We began with an antibody Fv set against arsenate reductase from Pseudomonadota, with loops from both of its chains resting on a largely helical patch of the target.

The target sequence was: MTTLYGISNCDTIKKAKKWLESNQIDYQFHDYRKDGLDQQWLINIEAKVGWESMLNKRGTTFRKLSEEQKDNIDREAALALMLELPAMIKRPILHTQNSYFVGFSADNYSKVFA

The starting design was: VH: QVQLQESGPGLVKPSETLSLTCTVSGFSVSDYNLHWVRQAPGKGLEWLGVIDVDGDTHYNTPFTSRLTISVDTSKNQFSLKLSSVTAADTAVYYCARLSLYGEQHWGQGTLVTVSS VL: EIVLTQSPDFQSVTPKEKVTITCRASQSVYFFLHWYQQKPDQSPKLLIKHAKKLESGIPSRFSGSGSGTDFTLTINSLEAEDAATYYCQQENYFLLTFGQGTKLEIK

The two are predicted to dock like this:
């Protein structure tokens, strides 16, 4: 089973969906804003890919943190932030073949499904 | 300086709608999840619900049919409406920014009495 | 739904004593457990977040421990100003719950 996680009105999610559909890959989409985000799901993914690779530093939410907060982010702070503000999770996250993959590029997805 | 302040009628008749507004300064209501919490006299804290940064709401189960939380970004305010109130809804109502990543900020609380 | 049960409900304590308050969750909340202090006629104040992280400005006599379902708030040398009601709280994206509270009074 292949599952794509993210937030539905995001450009990178639209690109990932188009790539999967064009390559005839069956998948389910989970919008963690609308379909739910629970602590166990977040903890399990973090255990596999690491909080640093999951943390979205490109948005306004991250830029609004103080410099001290940005410099002192650790695992617990990052997980708490992601749970409170799901936009802080990099998107998409792809779950396939018992593995998780963070972010979208056509090249990366080609390697995953090769 | 971050401040939240509750306002609204202190007395509401049974069966009517309790309506409160939280006026926020020092941050934008669109940047944080914003909560309502109440405390009946002599009782513990009871979380009512939240409106998140995307405008989606989540309510404590006993209140899902009666509670509406909304935001007005142009006024930097968010609001509580609780319909069909009874004496059991008499409480101090707090608006709050309950972030566990940053600083927390609570309003001073406002007592609302439900009585004829 | 997650229920938080505190113990004791009430404790009368002497200044300088060590005080321990417990919170038990009905299911694992991992480290997402927080402690608040509320004095009469005041808003609650966050003391400890994520089980053991002391909030800025909170005296070092307060500490927290535990994970999963069992958590403890400790006041190592009680001051008279610590007379208050203490609440544990858990959160997730959808739901916050508070414990029923523990009231501390000074003898």
């Amino acid at each position: 089973m292949t599952t794509l996680y993210g937030i539905s009105n995001c450009d990178t999610i639209k690109k990932a969906k188009k790539w999967l559909e064009s390559n005839q890959i069956d998948y389910q989409f989970h919008d963690y804003r609308k379909d739910g985000l629970d602590q166990q799901w977040l903890i399990n993914i973090e255990a596999k890919v690491g909080w640093e690779s999951m943390l979205n530093k490109r948005g306004t939410t991250f830029r609004k943190l103080s410099e001290e907060q940005k410099d002192n982010i650790d695992r617990e702070a990052a997980l708490a932030l992601m749970l409170e503000l799901p936009a802080m999770i990099k998107r998409p996250i792809l779950h396939t073949q018992n593995s998780y993959f963070v972010g979208f590029s056509a090249d990366n997805y080609s390697k995953v499904f090769a | 300086q971050v401040q939240l302040q509750e306002s609204g009628p202190g007395l509401v008749k049974p069966s009517e709608t309790l309506s409160l507004t939280c006026t926020v300064s020092g941050f934008s209501v669109s940047d944080y999840n914003l909560h309502w919490v109440r405390q009946a006299p002599g009782k513990g804290l009871e979380w009512l619900g939240v409106i998140d940064v995307d405008g989606d709401t989540h309510y404590n189960t006993p209140f899902t049919s009666r509670l509406t939380i909304s935001v007005d970004t142009s006024k930097n305010q968010f609001s509580l409406k609780l319909s069909s109130v009874t004496a059991a809804d008499t409480a101090v109502y707090y608006c709050a920014r309950l972030s566990l990543y940053g600083e927390q900020h609570w309003g001073q609380g406002t007592l609302v009495t439900v009585s004829s | 739904e997650i229920v938080l049960t505190q113990s004791p409900d009430f404790q009368s304590v002497t200044p300088k004593e060590k005080v321990t308050i417990t919170c038990r969750a009905s299911q694992s909340v991992y480290f997402f457990l927080h402690w608040y202090q509320q004095k009469p006629d005041q808003s609650p104040k966050l003391l400890i977040k994520h089980a053991k992280k002391l909030e800025s400005g909170i005296p070092s006599r307060f500490s927290g421990s535990g994970s999963g379902t069992d958590f403890t708030l400790t006041i190592n040398s009680l001051e008279a100003e610590d007379a208050a009601t203490y609440y544990c709280q858990q959160e997730n994206y959808f739901l916050l719950t508070f414990g029923q509270g523990t009231k501390l009074e000074i003898k």

Nothing here was measured: every structure and every effect on binding was a computed prediction. Residues are numbered sequentially along each chain, not by an antibody scheme.

The heavy chain gathered around target E84, forming hydrogen bonds to it through heavy-chain N33, S99 and the backbone of L100. Nearby, heavy-chain D31 made a salt bridge with target K64, heavy-chain V53 met target L85, and heavy-chain Y101 lay against target L65 and L81. The light chain offered mostly aromatic rings. Light-chain Y30, F31 and F32 covered target Q39, Q40, I43, E76, L79 and L83, while light-chain Y93 reached target P86, and light-chain F94 met target G36 and L37.

Carrying light-chain F31S, the first mutant was predicted to attach far less firmly than the starting design, our initial reference. The phenylalanine had rested on target E76 and L79, and with serine the binder could not be placed reliably. Losing a broad nonpolar surface against the leucine was a plausible cause.

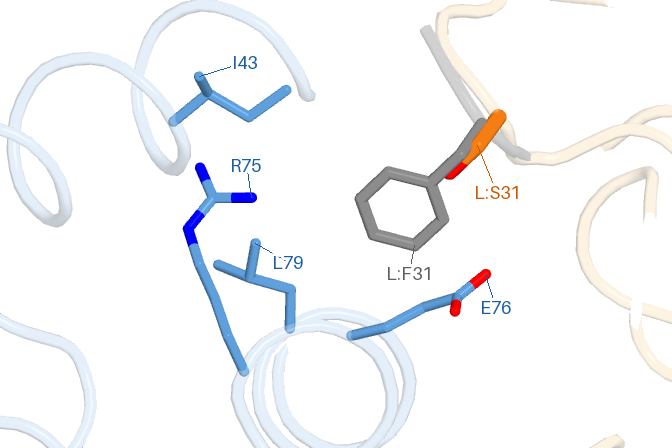
Light-chain F31S is shown near target I43, E76 and L79, with the old side chain gray, the new one orange and target residues blue. These views use one predicted model apiece and draw its polar contacts as dashes; only those that persist from model to model count as bonds in the text.

Heavy-chain G102F, compared with the reference, produced tighter predicted binding. Glycine had only grazed target Q69, whereas phenylalanine settled against target L65, and heavy-chain D31 gained a backbone hydrogen bond to target K64. The ring probably covered hydrophobic surface that glycine had left open. This mutant became the reference.

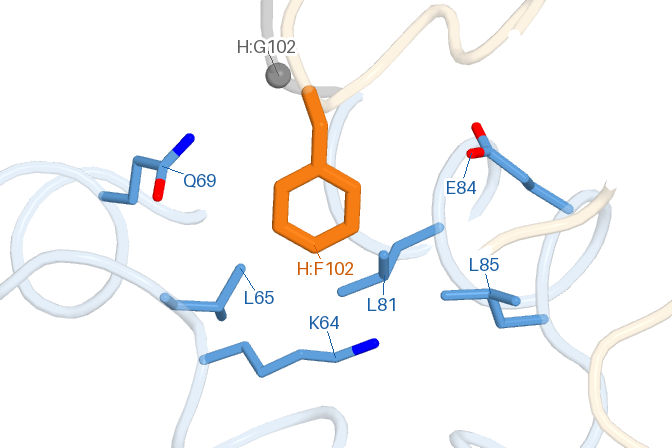
Heavy-chain G102F is shown with target K64, L65, Q69 and L85.

Heavy-chain F102P made the binder inferior to that reference in predicted binding. Proline traded the packing on target L65 for a backbone hydrogen bond to target Q69. The light chain gained contacts, including a salt bridge to target D74, but heavy-chain S99 and L100 lost their bonds to target E84. Proline's rigidity may have reshaped the loop, and phenylalanine stayed.

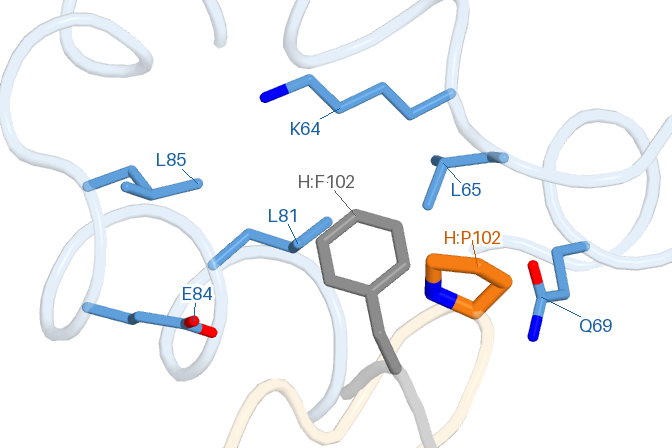
Heavy-chain F102P appears beside target L65, Q69 and E84.

Given light-chain Y93F, predicted binding rose. In the reference, tyrosine had lain along target G36, L37 and D38, bonded backbone to backbone with L37. Phenylalanine gave up that bond and target G36, but also reached target Q39, L42, L83 and P86. Without a hydroxyl to satisfy, the ring could apparently enter a more hydrophobic niche. The change was carried forward alongside heavy-chain G102F.

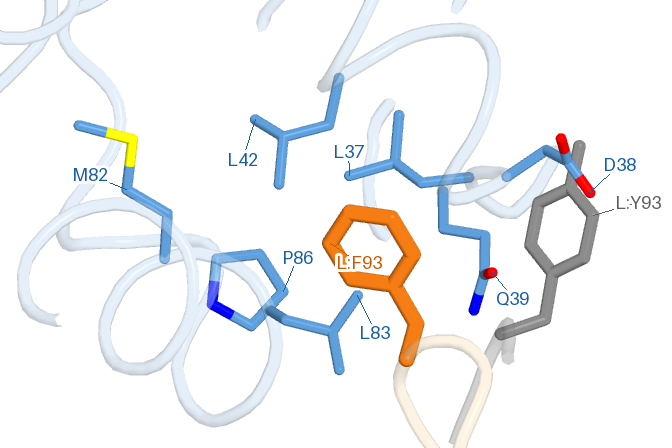
Light-chain Y93F is shown among target L37, D38, Q39, L42, L83 and P86.

Relative to the new reference, heavy-chain S99N greatly weakened the modelled association. Asparagine still formed a hydrogen bond to target E84, as serine had, but the backbones of heavy-chain L100 and Y101 lost theirs. Light-chain N92 also lost its bond to target D38. The longer side chain seemed to keep its own contact at its neighbours' expense.

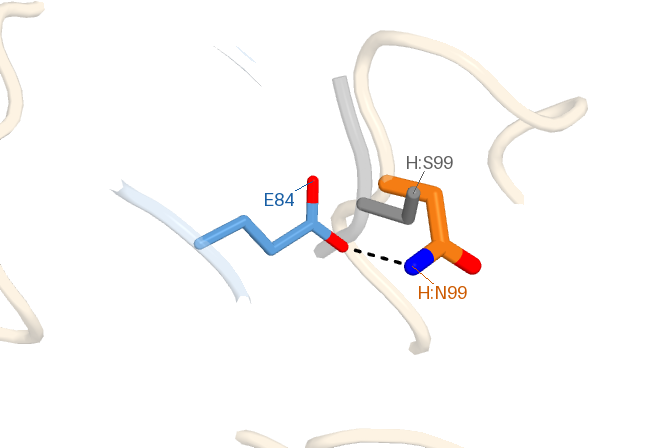
Heavy-chain S99N is shown next to target E84.

With heavy-chain D31Y, the binder was expected to hold the target much less firmly. Tyrosine kept the backbone hydrogen bond to target K64 and added packing there, but heavy-chain V53 left target L85, and heavy-chain Y101 lost its bond to target E84. A ring was probably a poor exchange for a negative charge beside that lysine.

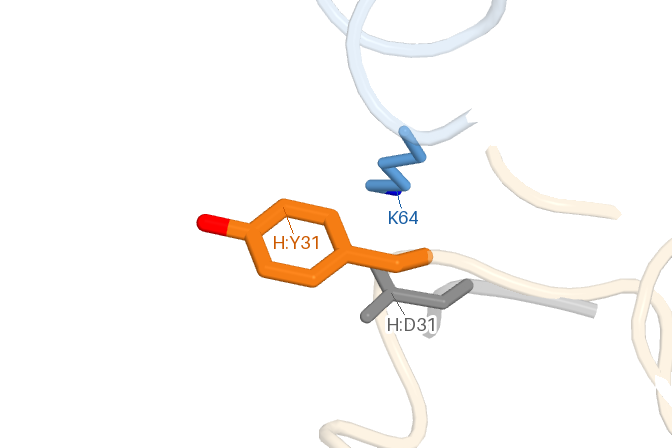
Heavy-chain D31Y appears beside target K64.

Light-chain S28H gave looser computed binding than the reference. Both serine and histidine merely brushed target Q39, so the contacts did not explain the decline.

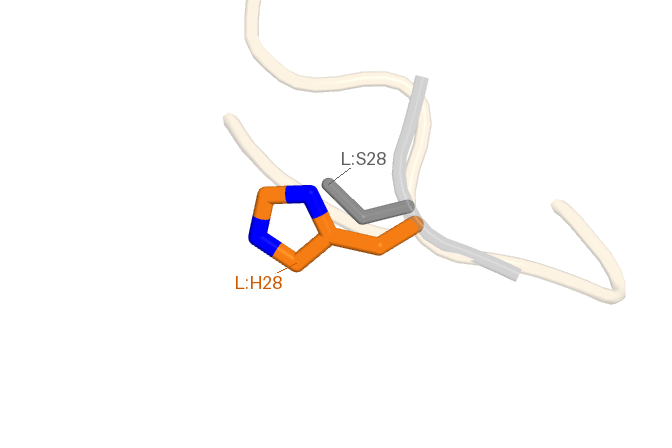
Light-chain S28H is shown with no target residue near enough to draw.

In predicted binding, light-chain K53V left the binder roughly on par with the reference. Lysine had been in marginal contact with target E76, and valine found no lasting partner. There was presumably little to lose, and lysine was retained.

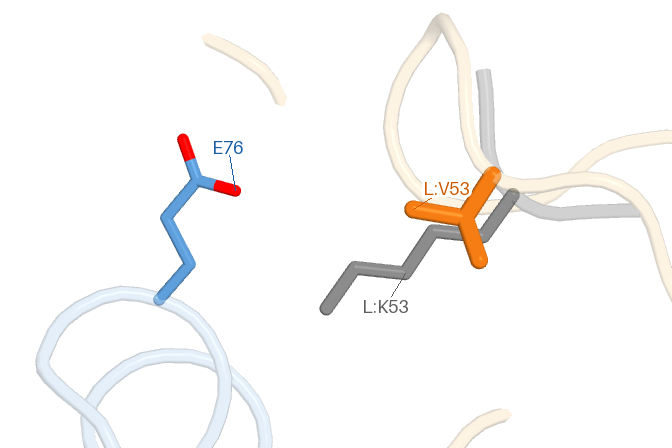
Light-chain K53V is shown with target E76.

With light-chain F94E, modelled binding dropped sharply. In the reference the ring had leaned on target P86, while glutamate only skimmed target L83, E84 and P86. Light-chain N92 also lost its bond to target D38. Aromatic rings pack well on proline, and replacing one with an acid near target E84 may have added repulsion to the lost packing.

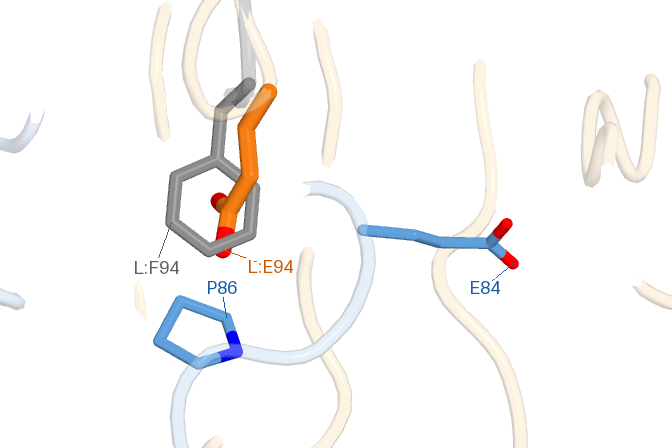
Light-chain F94E appears near target E84 and P86.

Light-chain F32Y substantially weakened the predicted association. Tyrosine kept the ring's contacts with target Q39, L79 and L83 and added a hydrogen bond to the backbone of L79. However, light-chain N92 lost its bond to target D38, light-chain F93 shifted from target D38 toward G36, and heavy-chain Y101 lost its bond to target E84. Making room for the hydroxyl may have displaced the surrounding loops.

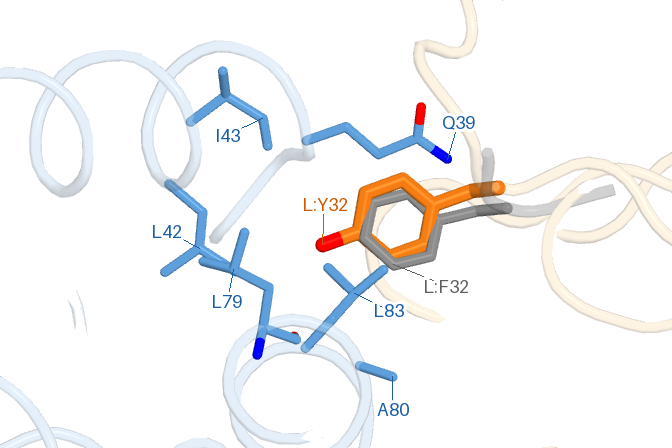
Light-chain F32Y is shown among target Q39, I43, L79 and L83.

Carrying heavy-chain N33W, the binder was predicted to attach far less firmly. Asparagine's hydrogen bond to the backbone of target E84 gave way to tryptophan resting on target P86. Although contacts formed elsewhere, heavy-chain V53 parted from target L85 and heavy-chain Y101 lost its bond to target E84. Bulk seemed unable to replace a well-placed polar group.

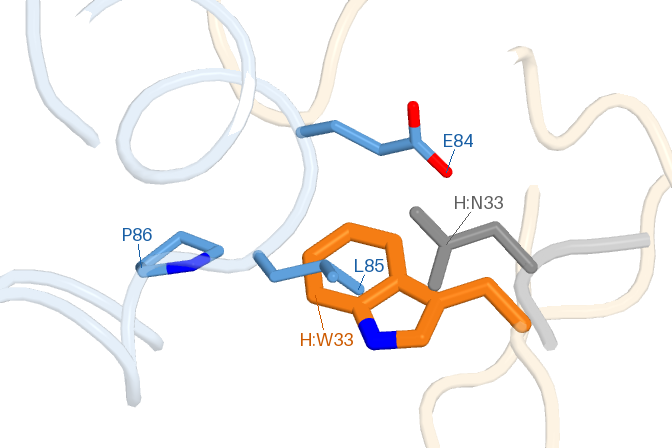
Heavy-chain N33W is shown with target E84, L85 and P86.

Heavy-chain S99K produced much looser computed binding than the reference. A lysine might have been expected to pair with target E84, but it scarcely met the residue to which serine had bonded. Heavy-chain D31 and Y101 lost their backbone bonds to the target, and heavy-chain V53 its packing, while light-chain K53 gained a salt bridge to target D74. Together with the asparagine mutant, this suggested a site with room only for a small side chain.

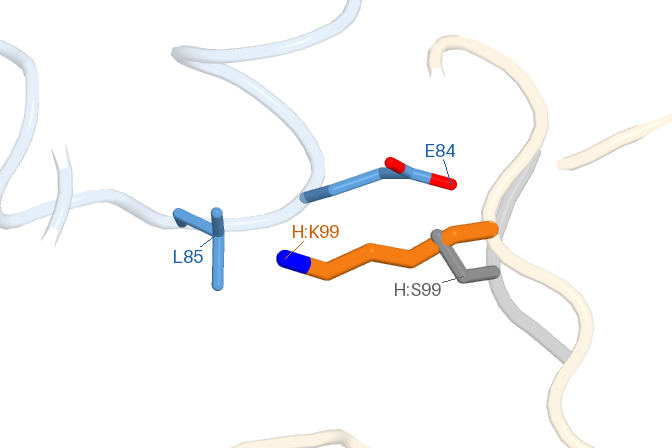
Heavy-chain S99K appears beside target E84 and L85.

For modelled binding, light-chain V29I put the binder about level with the reference. Either side chain only grazed target Q39, and light-chain N92 went from hydrogen bonding with target D38 to packing against it. The extra carbon appeared to be tolerated, but was not kept.

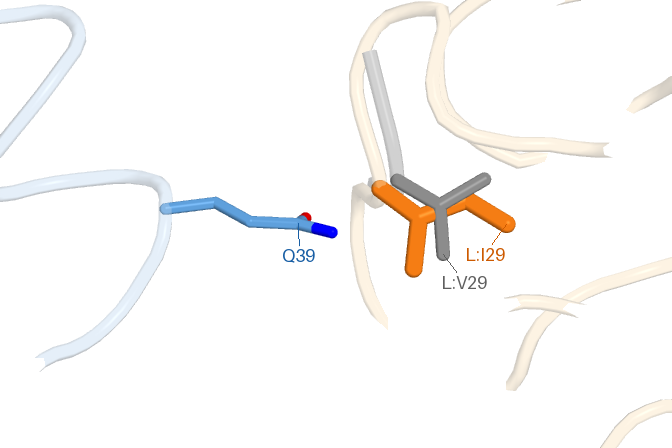
Light-chain V29I is shown near target Q39.

Given light-chain F93L, predicted binding fell steeply. Leucine lay along target G36, L37 and D38, without the ring's reach to target Q39, L42, L83 and P86. Hydrogen bonds to target D38, K64 and E84 also disappeared, though one formed to target Q69. Leucine sat much where tyrosine had, which suggested that the niche needed both the shape of a ring and a nonpolar tip.

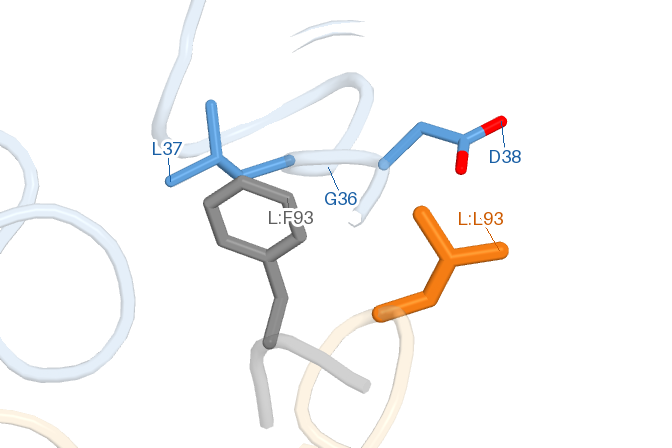
Light-chain F93L is shown with target G36, L37 and D38, the old binder laid onto the new pose.

Relative to the reference, light-chain F31R greatly weakened the computed association. Arginine could in principle have paired with target E76, but no dependable binding arrangement emerged. Since serine had fared similarly, the ring's fit against target E76 and L79 was probably what mattered.

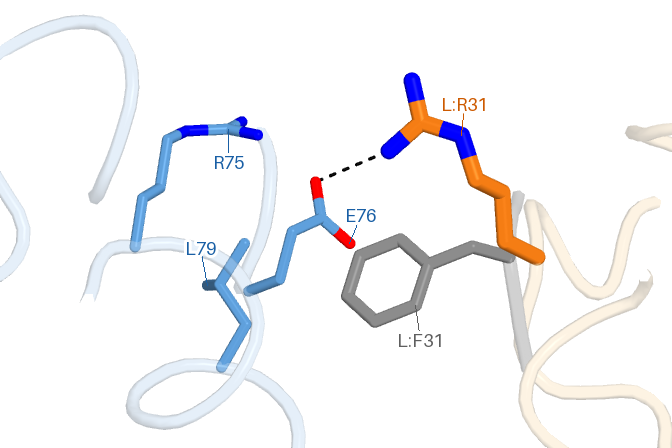
Light-chain F31R appears with target R75, E76 and L79.

Bearing light-chain N92T, the binder was expected to grip the target much less firmly. Asparagine had formed hydrogen bonds to target D38 and the backbone of Q39, and had packed against Q39 as well. Threonine made only glancing contact with target Q39 and L83, and heavy-chain Y101 lost its bond to target E84. The shorter, branched side chain likely lacked the amide's reach.

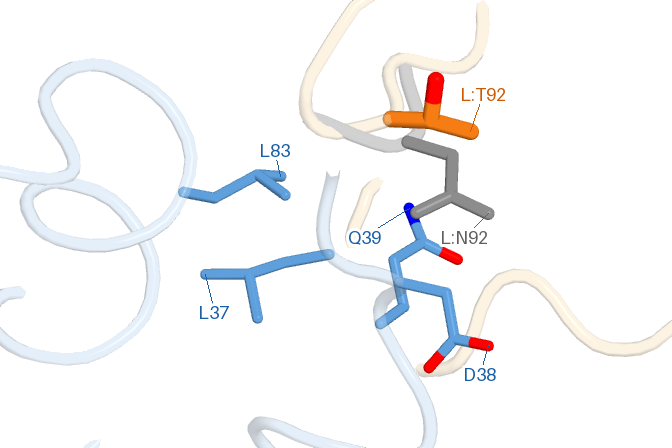
Light-chain N92T is shown beside target D38, Q39 and L83.

Light-chain K53H yielded predicted binding about equivalent to the reference. Histidine formed a hydrogen bond to target E76, which lysine had hardly met. At the edge of the interface, that bond may have been worth little more than one to water, and the change was not adopted.

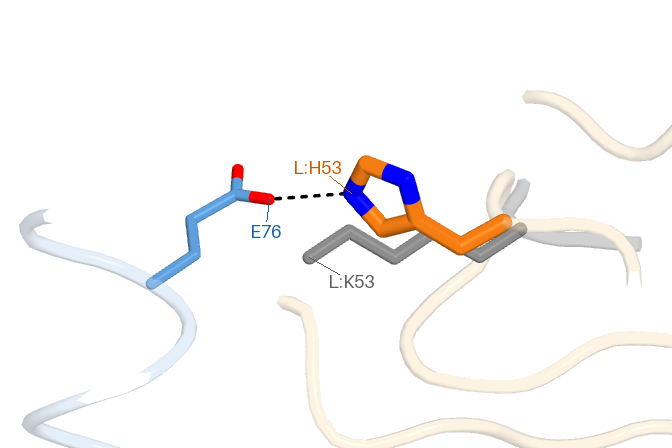
Light-chain K53H is shown next to target E76.

In terms of predicted binding, heavy-chain Y101V made the binder superior to the reference. Tyrosine had lain against target L65, A77 and L81, whereas valine nestled against target A80, L81 and E84. It kept the backbone hydrogen bond to target E84 and added one to target Q69, while heavy-chain F102 gained contact with target L85. The compact side chain perhaps let the loop seat more closely, and it was kept.

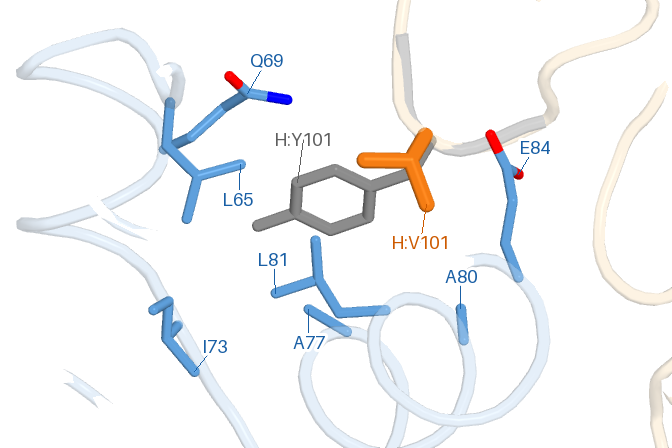
Heavy-chain Y101V is shown among target L65, Q69, A77, A80, L81 and E84.

The best design overall thus combined heavy-chain G102F and Y101V with light-chain Y93F. It was predicted to bind far better than the starting design, and its interface was modelled with confidence.

Its sequence was: VH: QVQLQESGPGLVKPSETLSLTCTVSGFSVSDYNLHWVRQAPGKGLEWLGVIDVDGDTHYNTPFTSRLTISVDTSKNQFSLKLSSVTAADTAVYYCARLSLVFEQHWGQGTLVTVSS VL: EIVLTQSPDFQSVTPKEKVTITCRASQSVYFFLHWYQQKPDQSPKLLIKHAKKLESGIPSRFSGSGSGTDFTLTINSLEAEDAATYYCQQENFFLLTFGQGTKLEIK

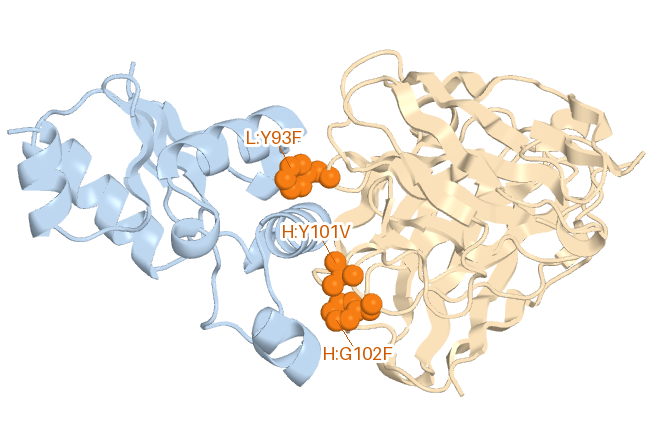
The whole final complex is shown with the target pale blue, the binder pale orange and the side chains that differ from the start as orange spheres.

So what did this target want from a binder? The predictions favored nonpolar side chains of the appropriate shape on its hydrophobic surface: compact heavy-chain V101 against target A80 and L81, heavy-chain F102 over target L65 and L85, and light-chain F93 reaching target L42, L83 and P86. They also favored keeping light-chain F31, F32 and F94 as phenylalanines, covering target L79, L83 and P86.

Around that packing, they favored short polar side chains. Heavy-chain N33 and S99 held target E84 together with the backbones of heavy-chain L100 and V101, acidic heavy-chain D31 faced target K64, and light-chain N92 engaged target D38 and Q39. Light-chain positions 29 and 53 tolerated the changes tried, without clear gain.

The predictions argued against crowding target E84, putting proline at heavy-chain position 102, or giving the light-chain phenylalanines polar replacements, even by a single hydroxyl. They favored new contacts that left the hydrogen bonds around target E84 intact.